Redesigning a minibinder against an ArsR/SmtB family transcription factor

The target was a metalloregulator ArsR/SmtB family transcription factor from Heimdallarchaeum.

Target sequence: MKNYNKKTDTELKNKLSELTEIGIIPETEEDRLKKLKELKDMICNFINERSVLEYEKVFKALGSKTRLAILQLIMSGVRCSCEIEFLLELSQSTVSHHLKILSESRIIRLEKSGKWVFAFPVVNQEFSKDLFIELLNIIF

Starting binder sequence: STIGQKFKQIMLDFAKEDVSDEALEGLFRLLFYLIPHRDYLMNGEETEENRKKEEEIKKELEKMAKETKDEGYKQVLKKMIEAL

The two are predicted to dock like this:
């Protein structure tokens, strides 16, 4: 990893030198590189924040019209994956795939009982309230 | 302000209170129900098609209000019905 990073820095430095020469970058190559390294530290910290990782999973879960339909059913009292299969005319493997993605977002939880798979809304006062407020602000 | 902005403020004010787990689950059900109606709620004109949509929303909100045992959530639904 360190050797790859040093090679990348050399390539970037060469590109910044070219950009400075043609006037695209207004500051010196040295000042620009310093700024980029500070931004790199900031963005690495941002990406690793727990809340950002949790939001990534939520947005992935909500980024499908099929999963939005499944959520509407679950919030309306549907619980069995078999009911979702019937209502949406989807195979067991397709529904199972979508439920896994939804459960990873912590919006729902799954329980197995014998051959049956059940899905429930997750209600956690702190997490669920924060999520609701964020979604409300995005939608309206 | 639009119907959507009024709905947003009503739900937001309630969510910031100490709400029961049932009320919080109800808020999610309500939010997801409203997604397909967002464009009307935020930008809807007074047309015959939109009056039909408004009546559908009103009926569903009334149904939700009858179904819930949480008094605070019921009052949220009543305020939203009044805002229509």
């Amino acid at each position: 990893m360190k050797n790859y990073n040093k090679k990348t820095d050399t390539e970037l430095k060469n590109k910044l030198s070219e950009l400075t020469e043609i006037g695209i970058i207004p500051e010196t190559e040295e000042d620009r590189l310093k700024k980029l390294k500070e931004l790199k530290d900031m963005i690495c910290n941002f990406i690793n924040e727990r809340s950002v990782l949790e939001y990534e999973k939520v947005f992935k879960a909500l980024g499908s019209k099929t999963r939005l339909a499944i959520l509407q059913l679950i919030m309306s009292g549907v619980r069995c994956s078999c009911e979702i299969e019937f209502l949406l005319e989807l195979s067991q493997s397709t529904v199972s795939h979508h439920l896994k993605i939804l459960s990873e977002s912590r919006i729902i939880r799954l329980e197995k009982s014998g051959k049956w798979v059940f899905a429930f809304p997750v209600v956690n006062q702190e997490f669920s309230k924060d999520l609701f407020i964020e979604l409300l602000n995005i939608i309206f | 302000s639009t119907i959507g902005q009024k709905f947003k403020q009503i739900m937001l004010d309630f969510a910031k209170e100490d709400v029961s787990d049932e009320a919080l689950e109800g808020l999610f059900r309500l939010l997801f129900y409203l997604i397909p109606h967002r464009d009307y709620l935020m930008n809807g004109e007074e047309t015959e098609e939109n009056r039909k949509k408004e009546e559908e929303i009103k009926k569903e909100l009334e149904k939700m209000a009858k179904e819930t045992k949480d008094e605070g959530y019921k009052q949220v639904l009543k305020k939203m019905i009044e805002a229509l």

Every structure and binding outcome here came from prediction, and nothing was measured.

1. The D18Q and L27M pair, made in the starting binder as D18->Q and L27->M, did not alter its predicted affinity. Binder loop position 18 only grazed target K129 with either side chain. In helix 2, methionine lay against target F132 as leucine had, one hydrophobic group standing in for another. The starting design remained the current lead.

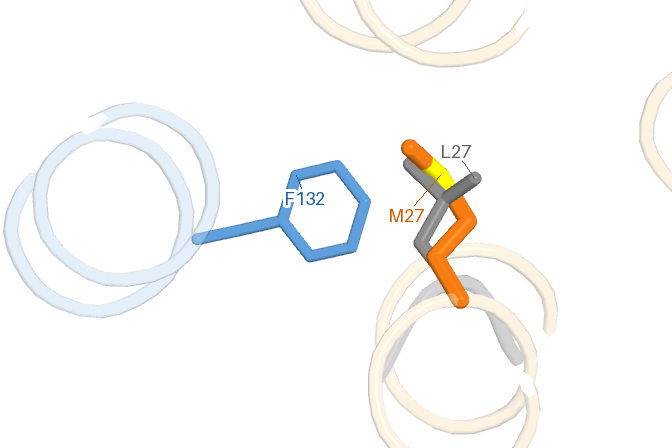
Binder L27->M beside target F132, with the old side chain gray, the new one orange and the target's residues blue. These views use one predicted model apiece and draw its polar contacts as dashes; the text follows the consensus of the predictions, so the two can differ.

2. F32->L, in binder helix 2, was predicted to be favorable for binding. Phenylalanine had contacted target L71 and M75, whereas leucine contacted L71 and Q72. Elsewhere, binder E25 reached target V123, and binder A15 lost a backbone hydrogen bond to target K129. The smaller hydrophobic side chain may have fitted this target helix more comfortably. This design became the current lead.

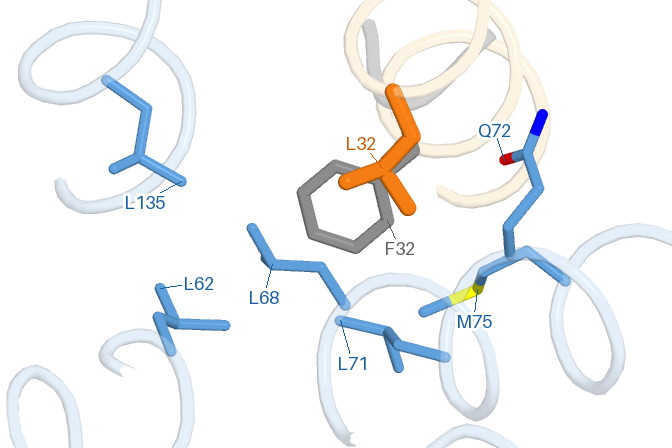
Binder F32->L among target residues including L71, Q72 and M75.

3. Once R29->Q and L32->F were introduced, the design became a weaker binder in the model. Binder R29 had rested on target M75 and S76, but the shorter glutamine reached only M75. Restoring phenylalanine undid the previous round's gain, which could explain the decline without any cost from glutamine. Neither change was kept.

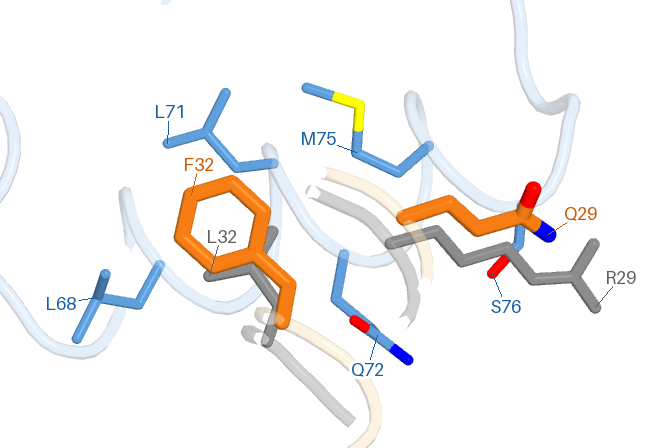
Binder R29->Q and L32->F near target L71, Q72, M75 and S76.

4. According to the structural model, E17->M left binding essentially unaffected. This binder loop residue hydrogen-bonded to target K129 through its backbone before and after, which probably made the side chain's identity unimportant. The current lead stayed as it was.

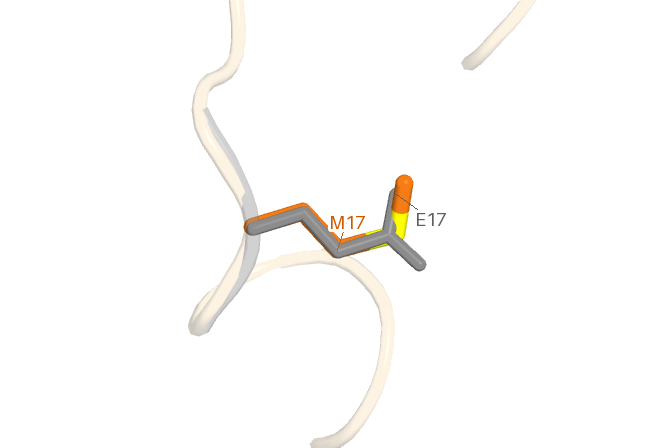
Binder E17->M, with no target residue near enough to draw.

5. With A15->L and S20->N, the binder was predicted to rank below the current lead. In binder helix 1, leucine kept alanine's contact with target F132 and added I133, while loop position 20 still only brushed target Q125. However, binder E17 lost its backbone bond to target K129, and binder L31 lost target L136. Extra bulk at position 15 may have disturbed the fit, though the changes were not tested separately. Both were dropped.

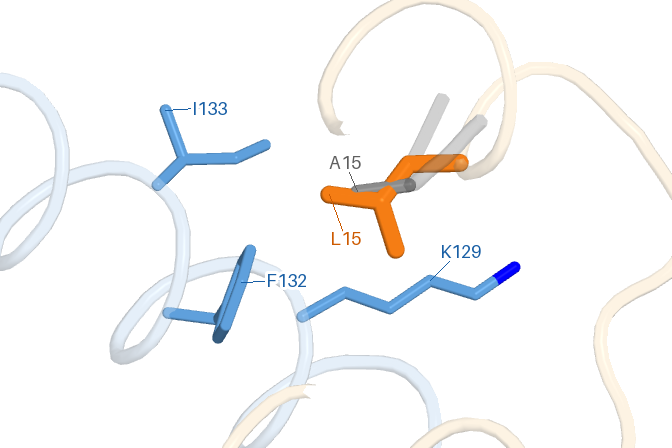
Binder A15->L near target K129, F132 and I133.

6. In the modelled complex, L31->N with R38->K was a strongly affinity-reducing pair. Binder L31 had sat among target F132, L135, L136, I139 and F140. Asparagine hydrogen-bonded to the F132 backbone but gave up L135 and F140, placing a polar amide in a hydrophobic patch. Further along helix 2, lysine still touched target I139 but lost arginine's bond to that residue's backbone and its contact with F140. Either change could have been costly, and neither was retained.

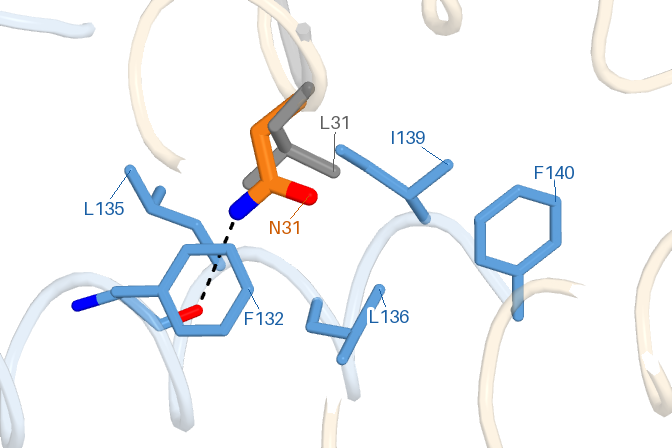
Binder L31->N among target F132, L135, L136, I139 and F140.

7. Within the binder, A15->D and L27->M sharply decreased predicted affinity. Position 15 traded target F132 for I133, and binder L12 lost its own contact with I133. Position 27 stayed on target F132. Since methionine had been tolerated there in round 1, aspartate was the likelier cause, perhaps because a charge is costly to bury beside hydrophobic residues. The current lead stood.

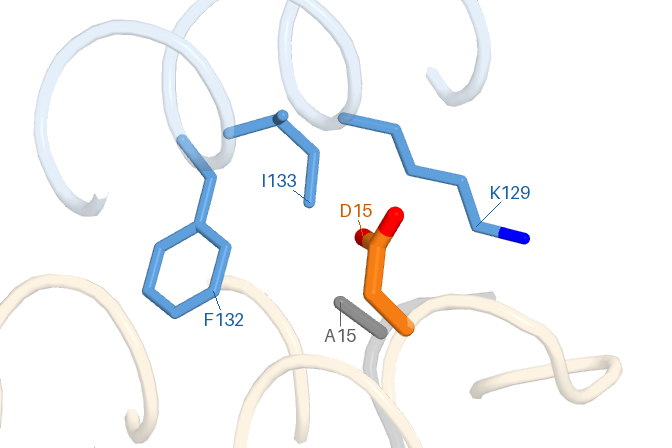
Binder A15->D beside target K129, F132 and I133.

8. E25->I together with M80->V was computed to be favorable for binding. In binder helix 2, isoleucine kept glutamate's contacts with target P121 and V123 and added M75, while binder R29 gained a hydrogen bond to target S76. Binder position 80, in helix 4, had no stable target contact either way. A hydrophobic residue plausibly suited the nonpolar surroundings of position 25, although an indirect contribution from valine could not be excluded. Both changes entered the current lead.

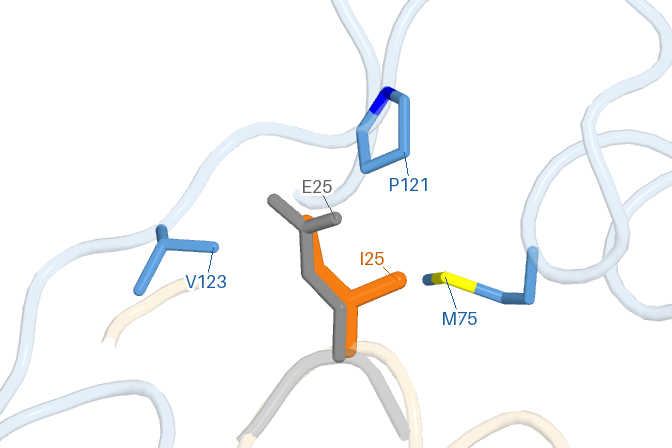
Binder E25->I beside target M75, P121 and V123.

9. Once V19->I and Y33->K were introduced, the design was expected to bind neither more tightly nor more weakly. Binder position 19 kept its backbone bond to target Q125 and added contact with K129. Binder K33 hydrogen-bonded to target Q72, which tyrosine had scarcely reached. Added contacts need not pay off, in part because polar groups already bond well to water. The pair was set aside.

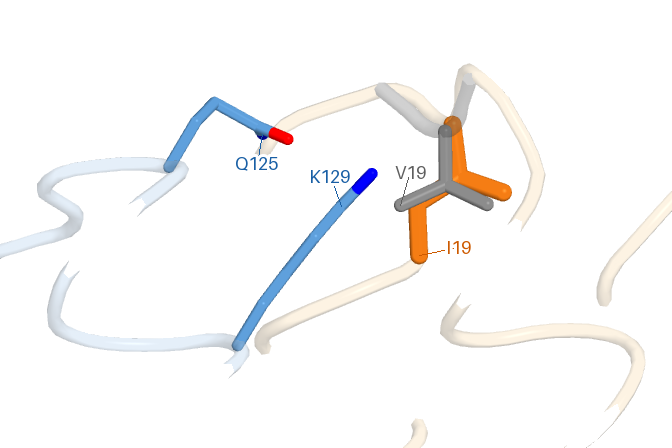
Binder V19->I near target Q125 and K129.

10. According to the structural model, L27->Y and R29->Y greatly decreased binding. Binder Y27 still met target F132, but Y29 lost arginine's contacts with target M75 and S76, including the hydrogen bond, and merely skimmed Q72. Binder K8, A15 and L24 also lost packing against target N137, F132 and K129, respectively. Such scattered losses suggested that one or both rings had shifted the binder's seating. Both changes were discarded.

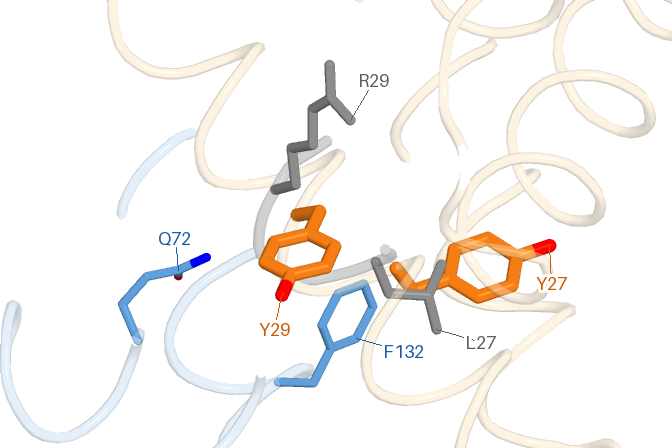
Binder L27->Y and R29->Y near target Q72 and F132, with the old binder laid onto the new pose.

11. With L24->I and I35->V, the binder was predicted to rank alongside the current lead. In helix 2, position 24 kept target Q125 and K129 while exchanging S128 for V123. The shorter valine at position 35 nearly lost touch with target I139, and binder R29 gained a backbone bond to target Q72. These modest shifts may have offset one another, and the current lead was unchanged.

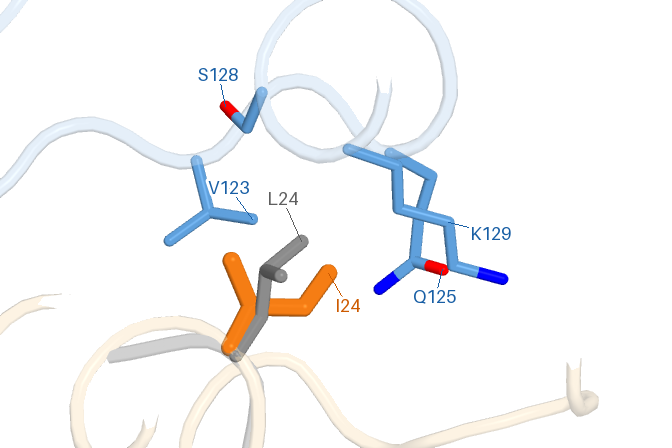
Binder L24->I among target V123, Q125, S128 and K129.

12. In the modelled complex, R29->W was a strongly affinity-reducing change. Tryptophan lay against target L71 and Q72 instead of M75 and S76, and the S76 hydrogen bond vanished. Binder I25, F28 and L31 lost target P121, M75 and L136, respectively. As a lone change, it tied the loss to position 29, where a slender, hydrogen-bonding side chain apparently fitted better than a broad ring. Arginine was retained.

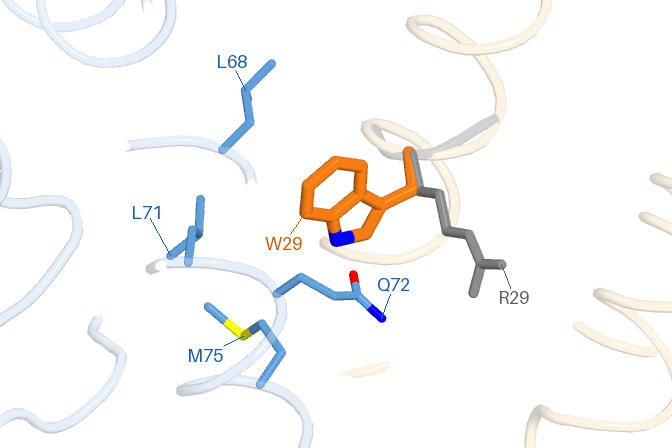
Binder R29->W near target L68, L71, Q72 and M75, with the old binder laid onto the new pose.

13. Within the binder, E17->R and L34->M did not appreciably alter predicted affinity. The backbone bond from position 17 to target K129 survived even a charge reversal. Methionine at position 34 made only glancing contact with target F140, where leucine had packed, and binder L31 lost target I139. Binder F7 and K8 formed new interactions with target F140, possibly compensating. Neither change was carried forward.

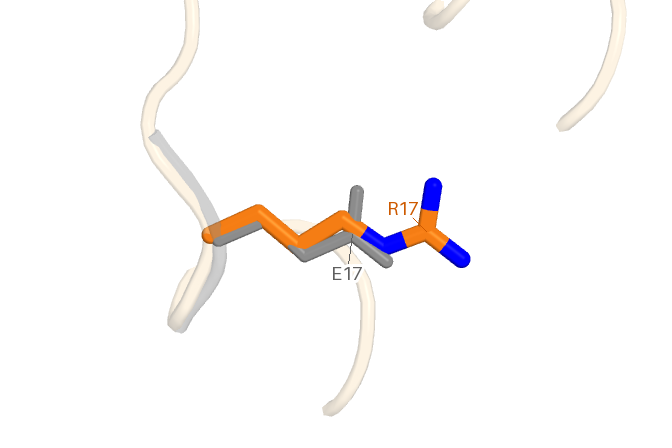
Binder E17->R, with no target residue within drawing range.

14. Q9->K together with Y73->F was predicted to be favorable for binding. Neither binder position, in helix 1 and helix 4 respectively, touched the target consistently before or after. The contacts therefore did not explain the gain or show which change mattered. The design carrying both became the current lead.

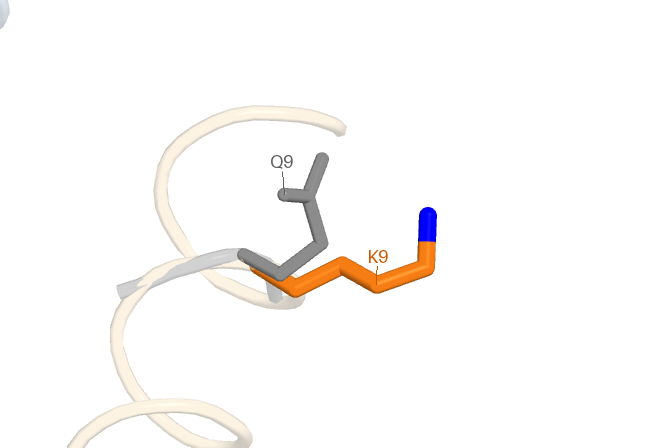
Binder Q9->K, with no target residue close enough to show.

15. Once V19->R and L32->F were introduced, the design became a much weaker binder in the model. Binder position 19 kept its backbone bond to target Q125, and phenylalanine contacted target L71 and Q72 just as leucine had. Binder D18 gained a salt bridge to target K129, while binder R38 lost target F140. These contacts hardly explained so large a drop. It agreed with the earlier preference for leucine at position 32, though arginine may have contributed. Both changes were rejected.

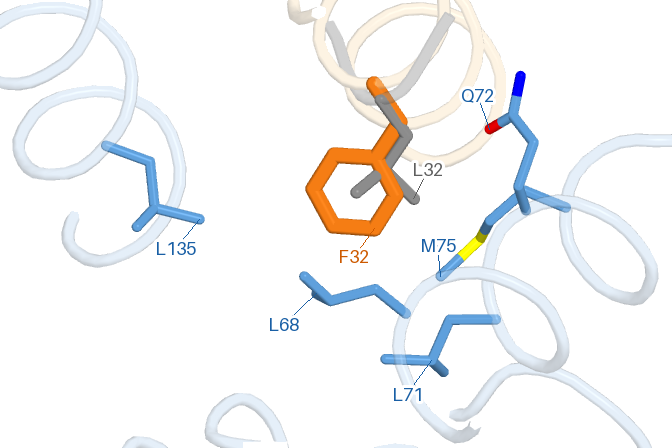
Binder L32->F among target L68, L71, Q72, M75 and L135.

16. According to the structural model, K8->W and F28->Y left binding about the same. Binder W8 kept lysine's contacts with target L136 and F140 and a hydrogen bond to N137, though it no longer packed against N137. Binder Y28 preserved the ring's contacts with target M75, S128, L131 and F132 and added hydrogen bonds to the S128 and F132 backbones. Those bonds may only have repaid the cost of burying a hydroxyl, and binder R38 again lost target F140. The current lead was kept.

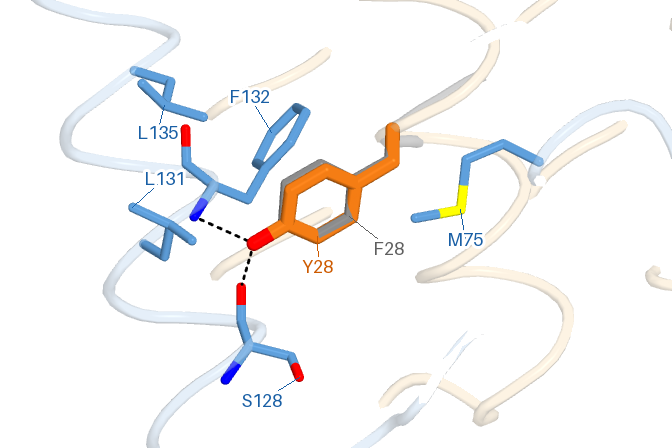
Binder F28->Y among target M75, S128, L131, F132 and L135.

The best design overall came from round 14 and carried Q9->K, E25->I, F32->L, Y73->F and M80->V. It was predicted to bind far better than the starting design, with a confidently modelled interface.

Final binder sequence: STIGQKFKKIMLDFAKEDVSDEALIGLFRLLLYLIPHRDYLMNGEETEENRKKEEEIKKELEKMAKETKDEGFKQVLKKVIEAL

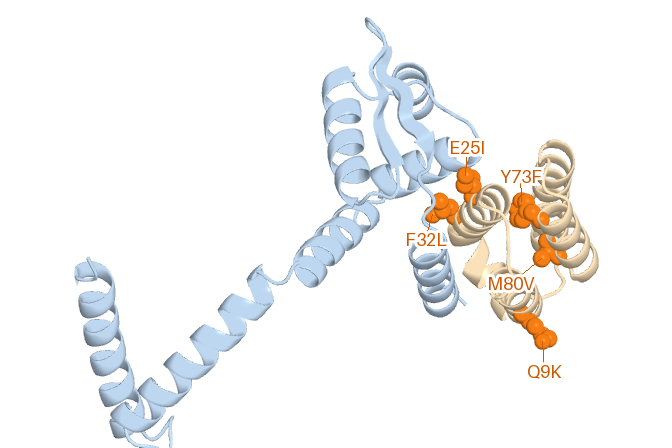
The whole final complex, with the target pale blue, the binder pale orange and side chains that differ from the start as orange spheres.

The predictions favored a largely hydrophobic binder face on helices 1 and 2. Binder M11, L12, A15, L27, F28 and L31 covered the target surface around F132 and L136, while binder L34, I35, R38, L41 and M42 gathered around target I139 and F140. Near target L71 to S76, the model preferred leucine over phenylalanine at binder position 32 and arginine at 29. Paired changes also suggested a preference for a small nonpolar residue at binder position 15, aliphatic residues at 25 and 31, and arginine at 38. Binder position 17, which bonded through its backbone, tolerated very different side chains.

The predictions argued against aromatic rings at binder position 29 and phenylalanine at 32. Less certainly, because those changes came in pairs, they also disfavored bulk or negative charge at 15 and a polar residue at 31.